# Nanobody design against ThiS

A phenylalanine in a loop near the C-terminus is the most distinctive residue of this site, and several side chains of the starting nanobody (VHH) gather around its ring. It belongs to the thiamine biosynthesis protein ThiS from unclassified Candidatus Omnitrophota. All structures and binding effects here are computed, and none is measured at the bench.

Target sequence: MLSMKITVNGQEKVFESSLSLENLIENLSQNKDHVIAELNGNIIKSSKWLSTAISDGDAIELVTFVGGG

Starting binder: EVQLVESGGRLVRTGGSLRLSCAASGFTGSPLMMGWFRQAPGKEREVVAAIIIVDDRIWHADFVKGRFTISRDNAKNTVYLQMNSLKPEDTAVYYCAAVGYDGSGRLGEYWGQGTQVTVSS

The predicted pose of the binder on its target:
Amino acid sequence: MLSMKITVNGQEKVFESSLSLENLIENLSQNKDHVIAELNGNIIKSSKWLSTAISDGDAIELVTFVGGG
Amino acid sequence: EVQLVESGGRLVRTGGSLRLSCAASGFTGSPLMMGWFRQAPGKEREVVAAIIIVDDRIWHADFVKGRFTISRDNAKNTVYLQMNSLKPEDTAVYYCAAVGYDGSGRLGEYWGQGTQVTVSS
């Protein structure tokens, strides 16, 4: 069983294998109600998060309002 | 360049209503998400409502449910906050915010300058 290494918002994260985008967002404890997810440069609609598998080497951007620009 | 321009903040009495507007320009295509925040004196800025345009999702904070409604003009990059049953606790600077791609294709978060809402007893 291979560990999965991905990049989330520019930071390396290591996970057990077999993770969906929805599980990733839940694991990172972000508020799903107003988060946008970009996978390898492509916006993934929230209706597809559970069916979107995360692979080793993927680059994910999780975007929400962080407050105060 | 990306610009967000809020308008509509003013002094109103408790129980009154206001409608805030925010016009967005300078994005490549539509913004991905737009929303309203507020910051009262001595408090942290807090999210009030959001429209996740790319997902057709709308969200309101619990402390404003039933009183405030975010909406969007689909023909324009403009969002509104209809504020009803206003309370003194709603006194704050209200900020419009957006996430989207600018003219060079860079994904970013952008903020307006804020509009003051003051609710008197």

Numbering is sequential along each chain, with no antibody scheme applied. The phenylalanine is target Phe65. The site also offers hydrophobic Ile36, Ile43 and Val63, acidic Glu38, and a polar region that includes Asp33, His34, Lys45 and Ser46. Mutations are always in the binder, and each variant is built on and compared with the working design, meaning the best one so far.

## 1. p.Leu32Met/p.Met33Phe

In CDR1, Leu32 rests on target Ile36, while Met33 reaches target His34, Ile36, Thr64 and Phe65. The predicted consequence of mutating both is that binding worsens. The variant cannot be placed reliably on the target, so its contacts are unknown. A rigid ring may fit poorly where flexible methionine threads between several neighbours.

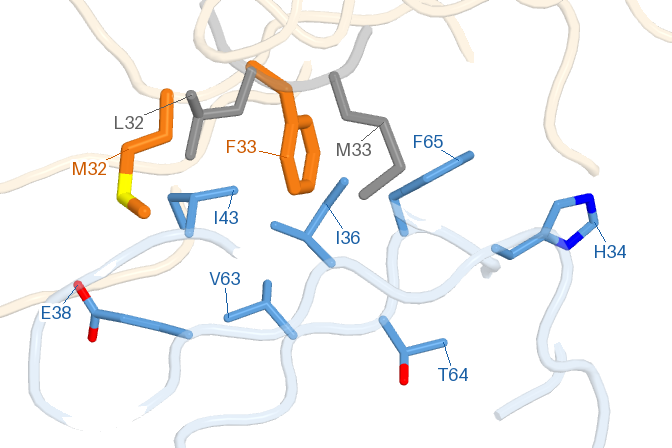
The p.Leu32Met/p.Met33Phe mutations, with old side chains in gray, new ones in orange, and target residues including His34, Ile36 and Phe65 in blue. Each close-up shows one of several predicted models, with close polar atoms joined by dashes; the text counts only contacts that most of the models share.

## 2. p.Leu32Val/p.Asp55Arg

Leu32 touches target Ile36, and Asp55 in CDR2 lies against target Lys45 while hydrogen-bonding to the backbone and side chain of target Ser46. For this binder, the pair is predicted to hinder binding. No dependable pose emerges. Putting a long, positive side chain beside a target lysine is a plausible cause, although the shorter valine may contribute.

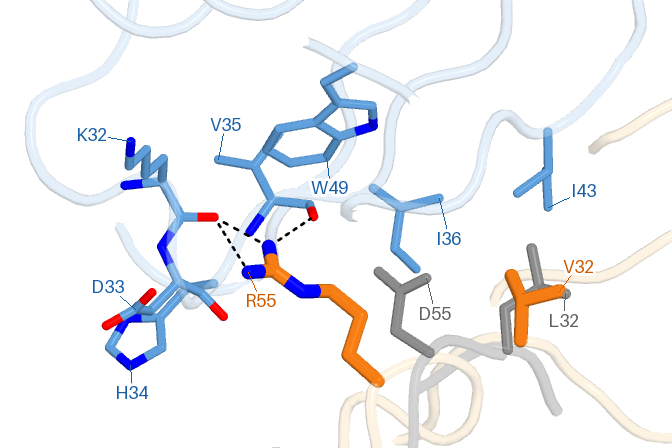
The p.Leu32Val/p.Asp55Arg mutations, with target Asp33, His34, Ile36 and Ile43.

## 3. p.Asp55Gln/p.Tyr101Phe

Asp55 hydrogen-bonds to target Ser46, and Tyr101 in CDR3 does the same with target Glu38. The computed binding call is a loss, and the geometry of the complex is uncertain. Phenylalanine lacks the hydroxyl needed for the glutamate bond, and glutamine is a longer, weaker acceptor than aspartate, so either could be responsible.

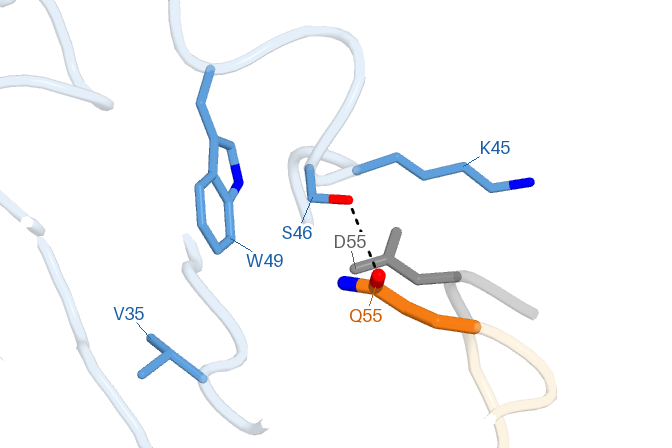
The p.Asp55Gln mutation, with target Val35, Lys45, Ser46 and Trp49.

## 4. p.Arg57Lys/p.Ile58Asn

Arg57 in CDR2 hydrogen-bonds to target Ser46 and to the backbone of target Lys32, Asp33 and Val35. Its neighbour Ile58 makes no lasting contact. This variant is likely an improvement, and it becomes the working design.

Lys57 keeps the serine bond and trades the backbone bonds for a salt bridge with target Asp33, while Asn58 stays out of the interface. Binder Leu32 and Tyr101 now reach target Ile43, and binder Ala50 meets target Phe65, though Met33 and Ile52 of the binder leave target His34. The benefit may come from the charge pair or from this wider resettling.

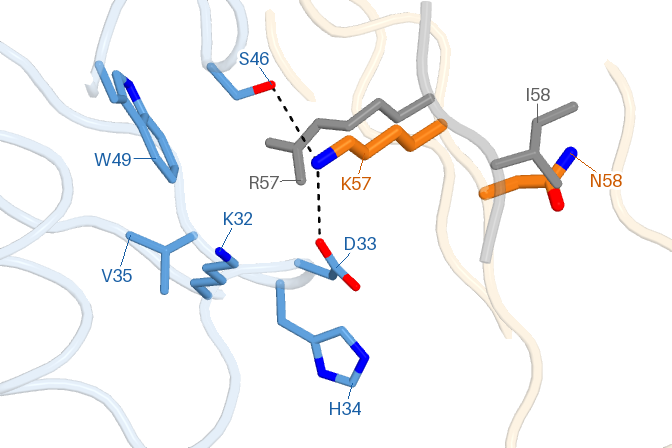
The p.Arg57Lys/p.Ile58Asn mutations, with target Lys32, Asp33, Val35 and Ser46.

## 5. p.Met33Lys/p.Trp59Thr

Met33 now sits against target Ile36 and Phe65, and Trp59 in CDR2 covers target His34. For this variant, predicted affinity declines sharply, and no trustworthy arrangement is found. Burying a charge among hydrophobic groups is probably costly, and threonine offers much less surface than tryptophan.

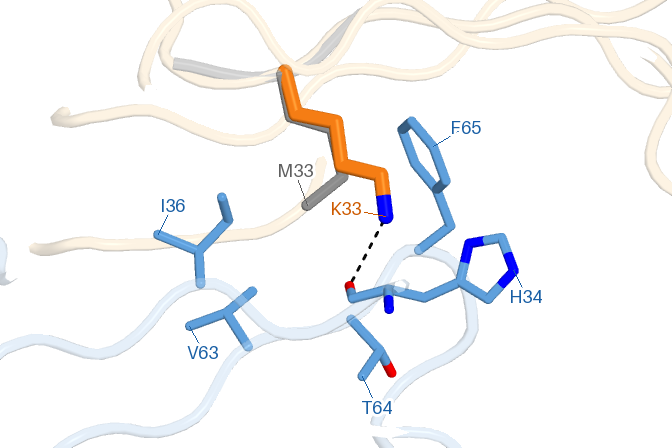
The p.Met33Lys mutation, with target Ile36, Val63 and Phe65.

## 6. p.Val54Leu/p.Val99Leu

Val54 in CDR2 contacts target Ile36 and Ile43, and Val99 in CDR3 contacts target Val63 and Phe65. Once both leucines are in the sequence, affinity is expected to be about unchanged, and they are not kept.

Leu54 lies on target Ile43 and Lys45, and Leu99 on target Thr64 and Phe65. The binder gains contacts with target Gly67, but its Tyr101 loses target Glu38 and Ile43. The gains and losses may roughly cancel.

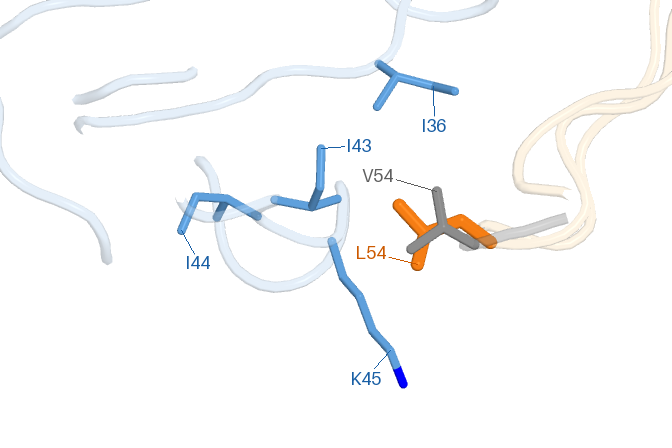
The p.Val54Leu mutation, with target Ile36, Ile43 and Lys45.

## 7. p.Leu32Phe/p.Asp102Thr

Leu32 leans on target Ile43, while Asp102 in CDR3 has no consistent partner. The modelled consequence is that binding improves, and both mutations are carried forward.

Phe32 still meets target Ile43, and Thr102 remains unengaged. Binder Tyr101 adds a hydrogen bond to the backbone of target Gly41, binder Leu107 reaches target Ile43, and binder Ile52 regains target His34. Either mutation might help CDR3 settle against the target.

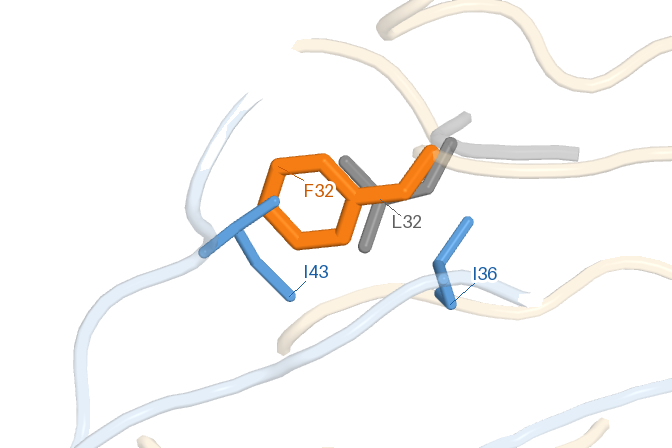
The p.Leu32Phe mutation, with target Ile36 and Ile43.

## 8. p.Asp55Arg/p.Ala97Met/p.Tyr101Gly

Asp55 bonds to target Ser46, Ala97 in CDR3 abuts target Phe65, and Tyr101 engages target Glu38, Gly41 and Ile43. For this binder, the combination is predicted to hinder binding severely. The variant has no well-defined pose. Disturbing both hydrogen-bonding sites while adding bulk beside the phenylalanine probably unsettles much of the interface.

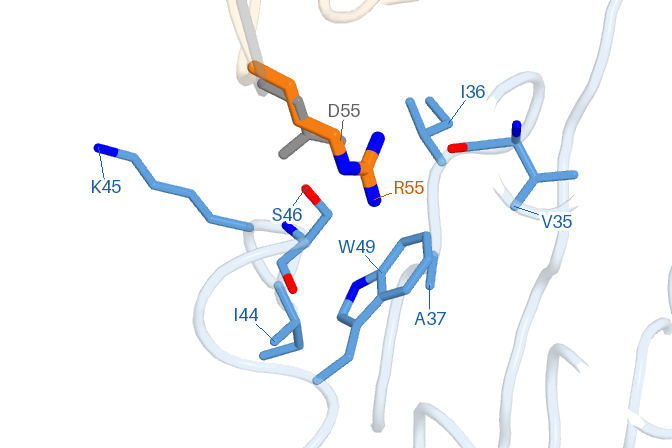
The p.Asp55Arg mutation, laid onto the earlier design's pose, with target Lys45, Ser46 and Trp49.

## 9. p.Phe32Leu/p.Lys57Arg

Both positions return to their starting residues. Phe32 contacts target Ile43, and Lys57 pairs with target Asp33 and Ser46. The predicted binding call is a loss.

Leu32 only grazes target Ile36 and Ile43. Arg57 recovers its backbone hydrogen bonds in place of the salt bridge, and binder Tyr101 loses its bond to target Gly41. A richer hydrogen-bond network at one position apparently does not guarantee a better design.

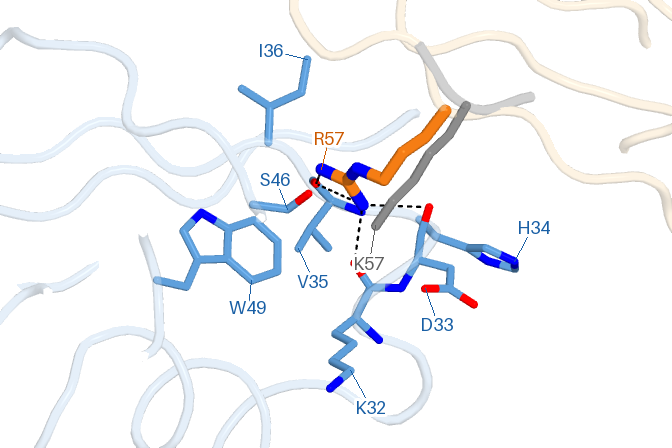
The p.Lys57Arg mutation, with target Lys32, Asp33, Val35, Ser46 and Trp49.

## 10. p.Phe32Ile/p.Ala50Ser/p.Glu109Leu

Phe32 rests on target Ile43, while Ala50 in CDR2 and Glu109 in CDR3 both border target Phe65. This set is likely an improvement, and it becomes the working design.

Ile32 spans target Ile36 and Ile43. Ser50 keeps the phenylalanine contact and adds a hydrogen bond to target His34, and Leu109 gives the ring a hydrophobic neighbour instead of a charged one. Each change makes chemical sense, but their shares cannot be separated. The salt bridge from binder Lys57 to target Asp33 disappears, suggesting that it is dispensable.

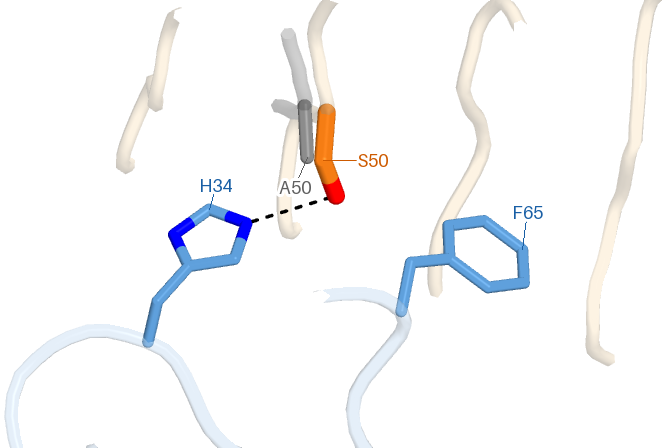
The p.Ala50Ser mutation, with target His34 and Phe65.

## 11. p.Met33Ile/p.Met34Val

Met33 runs along target Val63, Thr64 and Phe65, and its CDR1 neighbour Met34 just brushes that ring. For this variant, computed affinity declines. Ile33 retains only target Phe65, while Val34 remains peripheral. The shorter, branched isoleucine seems to lack methionine's reach.

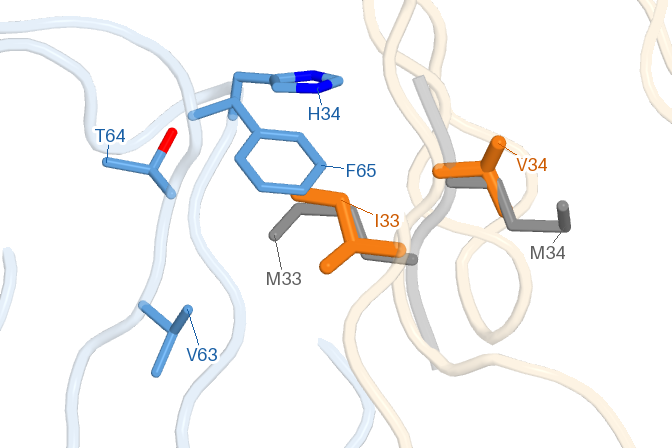
The p.Met33Ile/p.Met34Val mutations, with target His34, Val63, Thr64 and Phe65.

## 12. p.Ser50Arg/p.Val99Ile/p.Leu107Val

Ser50 bonds to target His34 and, like Val99, touches target Phe65. Leu107 in CDR3 skims target Ile36, Glu38 and Val63. With these mutations in the sequence, affinity is expected to be much lower.

The binder shifts on the target, and Arg50 bonds to the backbone of target Asp33 instead of the histidine. Ile99 adds target Ile36 and Val63, and Val107 also meets the latter. Arginine may be too large for its position, displacing the binder despite the extra hydrophobic contacts.

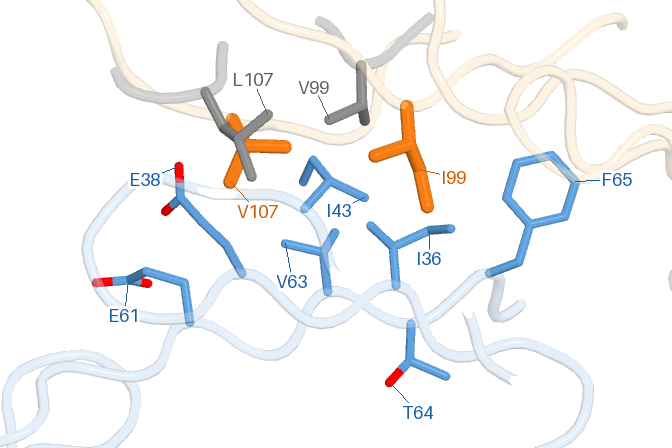
The p.Val99Ile/p.Leu107Val mutations, with target Ile36, Glu38, Val63 and Phe65.

## 13. p.Val54Ile/p.Leu107Tyr

Val54 lies against target Ile43, and Leu107 sits loosely over target Ile36, Glu38 and Val63. The predicted consequence is that binding worsens.

Tyr107 presses against target Glu38 and Val63 and hydrogen-bonds to target Glu61, whereas Ile54 has only faint contact with target Ile43 and Lys45. Poorer packing at binder position 54 may outweigh the gains, but the contacts do not clearly explain the result.

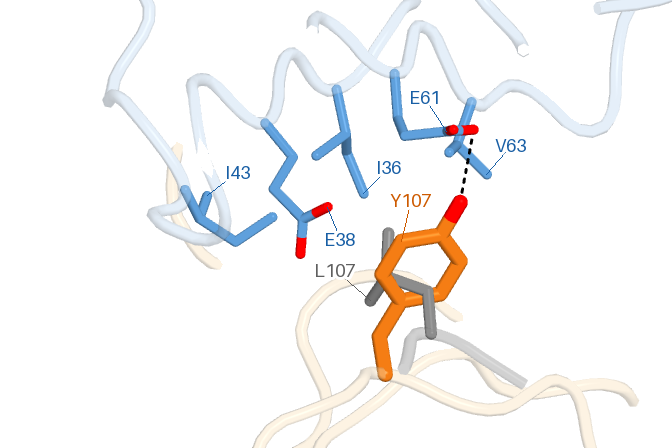
The p.Leu107Tyr mutation, with target Glu38, Glu61 and Val63.

## 14. p.Ile52Val/p.Asp55Glu

Ile52 in CDR2 nestles against target His34, Val35 and Ile36, and Asp55 bonds to the backbone of target Ser46. For this binder, these conservative mutations are predicted to hinder binding greatly.

Glu55 still bonds to the serine, but Val52 keeps only target Ile36. Binder Ser50 loses its bond to target His34, and binder Met33 leaves target Val63 and Thr64. Small changes in length seem able to loosen the surrounding fit.

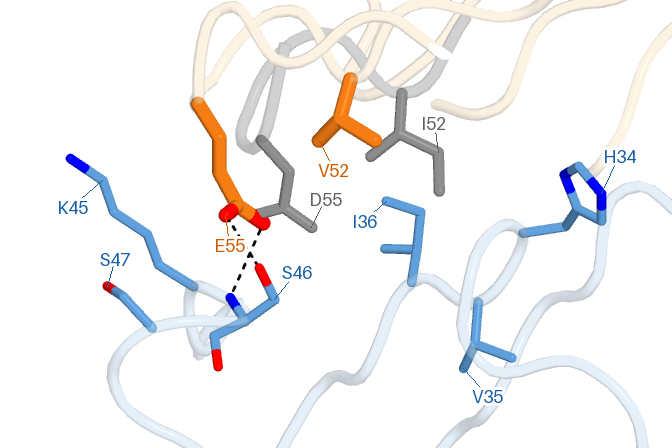
The p.Ile52Val/p.Asp55Glu mutations, with target His34, Val35, Ile36, Lys45 and Ser46.

## 15. p.Met34Leu/p.Ile52Tyr/p.Leu109Val

Ile52 covers target His34 through Ile36. Leu109 flanks target Phe65, which binder Met34 scarcely reaches. The computed binding call is a large loss.

Tyr52 makes only glancing contacts with target Ile36 and Ile43 through Ser46. Val109 loses the phenylalanine, and Leu34 stays marginal. The tyrosine is probably too bulky for its site and the valine too short.

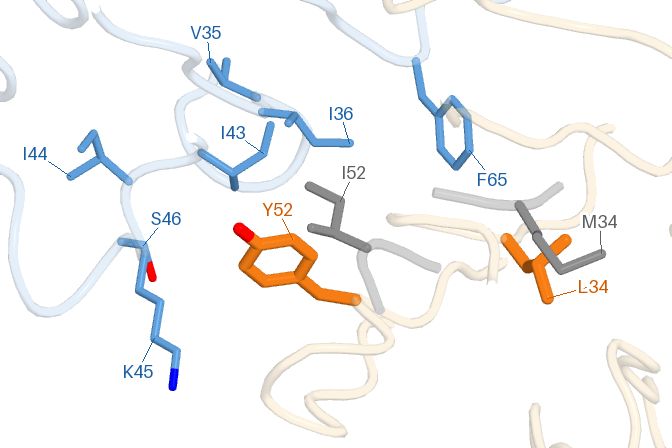
The p.Met34Leu/p.Ile52Tyr mutations, with target Ile36, Ile43, Ser46 and Phe65.

## 16. p.Ile52Phe/p.Trp59Tyr

Ile52 contacts target His34, Val35 and Ile36, and Trp59 bridges target His34 and Val66. For this variant, modelled affinity declines steeply.

Phe52 holds only target Ile36, Tyr59 holds only target His34, and binder Ser50 again loses its hydrogen bond. Shape appears to matter at binder position 52, since hydrophobicity alone does not preserve the fit.

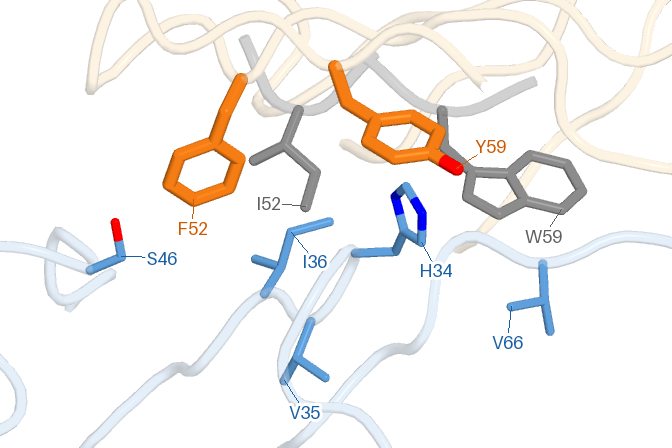
The p.Ile52Phe/p.Trp59Tyr mutations, with target His34, Val35, Ile36 and Val66.

## 17. p.Ile52Leu/p.Asp55Ser

Ile52 sits along target His34 through Ile36, with Asp55 at target Ser46. Once these mutations are in place, predicted affinity is far lower, and the binding mode is unresolved. Leucine branches differently from isoleucine, and serine lacks aspartate's charge and reach, so both may weaken the hold of CDR2.

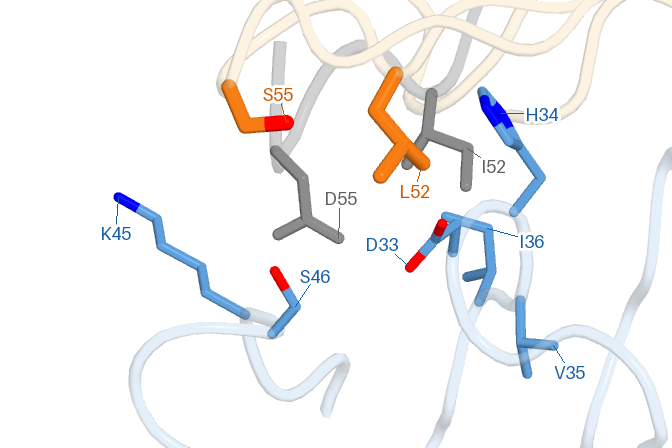
The p.Ile52Leu/p.Asp55Ser mutations, with target His34, Val35, Ile36 and Ser46.

## 18. p.Asp55His/p.Ala97Phe

Asp55 hydrogen-bonds to the backbone of target Ser46, and Ala97 adjoins target Phe65. This pair is likely a major setback. Without a reliable pose, the cause is conjecture: histidine may not reproduce the aspartate's bond, and the new phenyl ring may take space that the target's own ring needs.

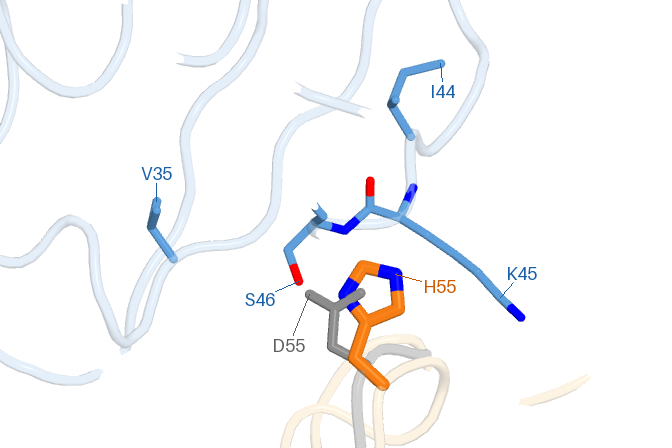
The p.Asp55His mutation, laid onto the earlier design's pose, with target Lys45 and Ser46.

## 19. p.Met33Val/p.Tyr101Asn

Met33 lines target Val63, Thr64 and Phe65, while Tyr101 bonds to target Glu38 and leans on target Ile43. The predicted consequence is that binding worsens greatly. No convincing complex emerges, perhaps because both replacements are too short to reach the former partners.

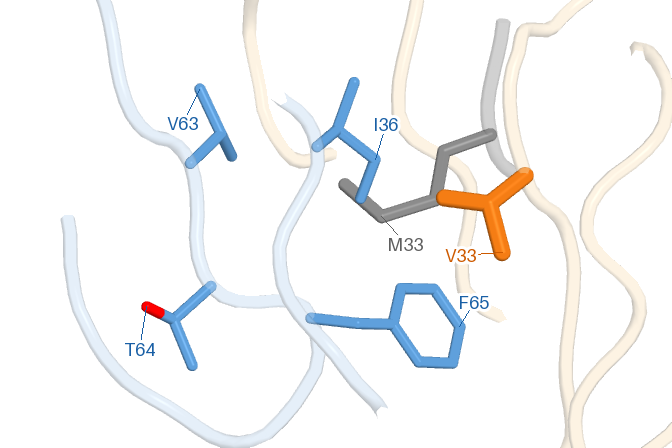
The p.Met33Val mutation, with target Ile36, Val63, Thr64 and Phe65.

## The final design and what the target wants

The best design overall is variant 10, which differs from the start by p.Leu32Ile/p.Ala50Ser/p.Arg57Lys/p.Ile58Asn/p.Asp102Thr/p.Glu109Leu. It is predicted to bind far better than the starting binder, with moderate confidence in the modelled interface.

Final binder: EVQLVESGGRLVRTGGSLRLSCAASGFTGSPIMMGWFRQAPGKEREVVASIIIVDDKNWHADFVKGRFTISRDNAKNTVYLQMNSLKPEDTAVYYCAAVGYTGSGRLGLYWGQGTQVTVSS

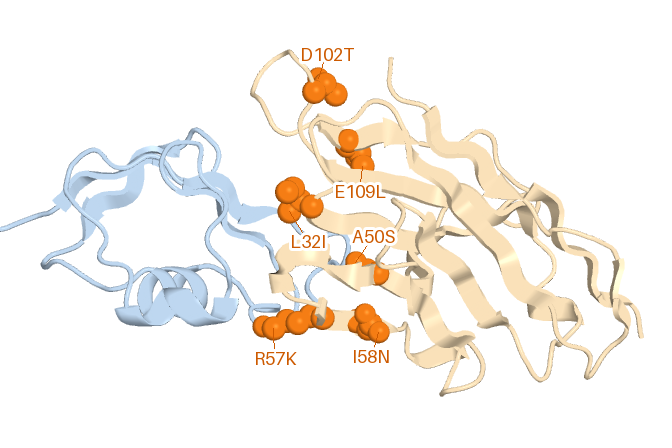
The final complex, with the target in pale blue, the binder in pale orange, and side chains that differ from the start as orange spheres.

Every variant combines mutations, so preferences at single positions are inferences. The predictions favor a close, mostly hydrophobic enclosure for target Phe65, built from binder Met33, framework Phe37, Ser50, Ala97, Val99 and Leu109. Within it they favor a long, flexible, uncharged side chain at 33, a small one at 97, and a small polar one at 50 that can bond to target His34.

Across target His34 through Ile36, they favor isoleucine at binder position 52, with binder Trp59 covering the histidine. Target Ile43 suits hydrophobic partners such as binder Ile32 and Val54. The favored polar anchors are binder Asp55 and Lys57 at target Ser46, and binder Tyr101 at target Glu38.

Every variant that replaces binder Met33, Ile52, Asp55 or Tyr101 fares worse, even when the replacement is conservative. The predictions therefore favor keeping those residues, avoiding new charge or large side chains around target Phe65, and preserving the central fit over adding contacts at the rim.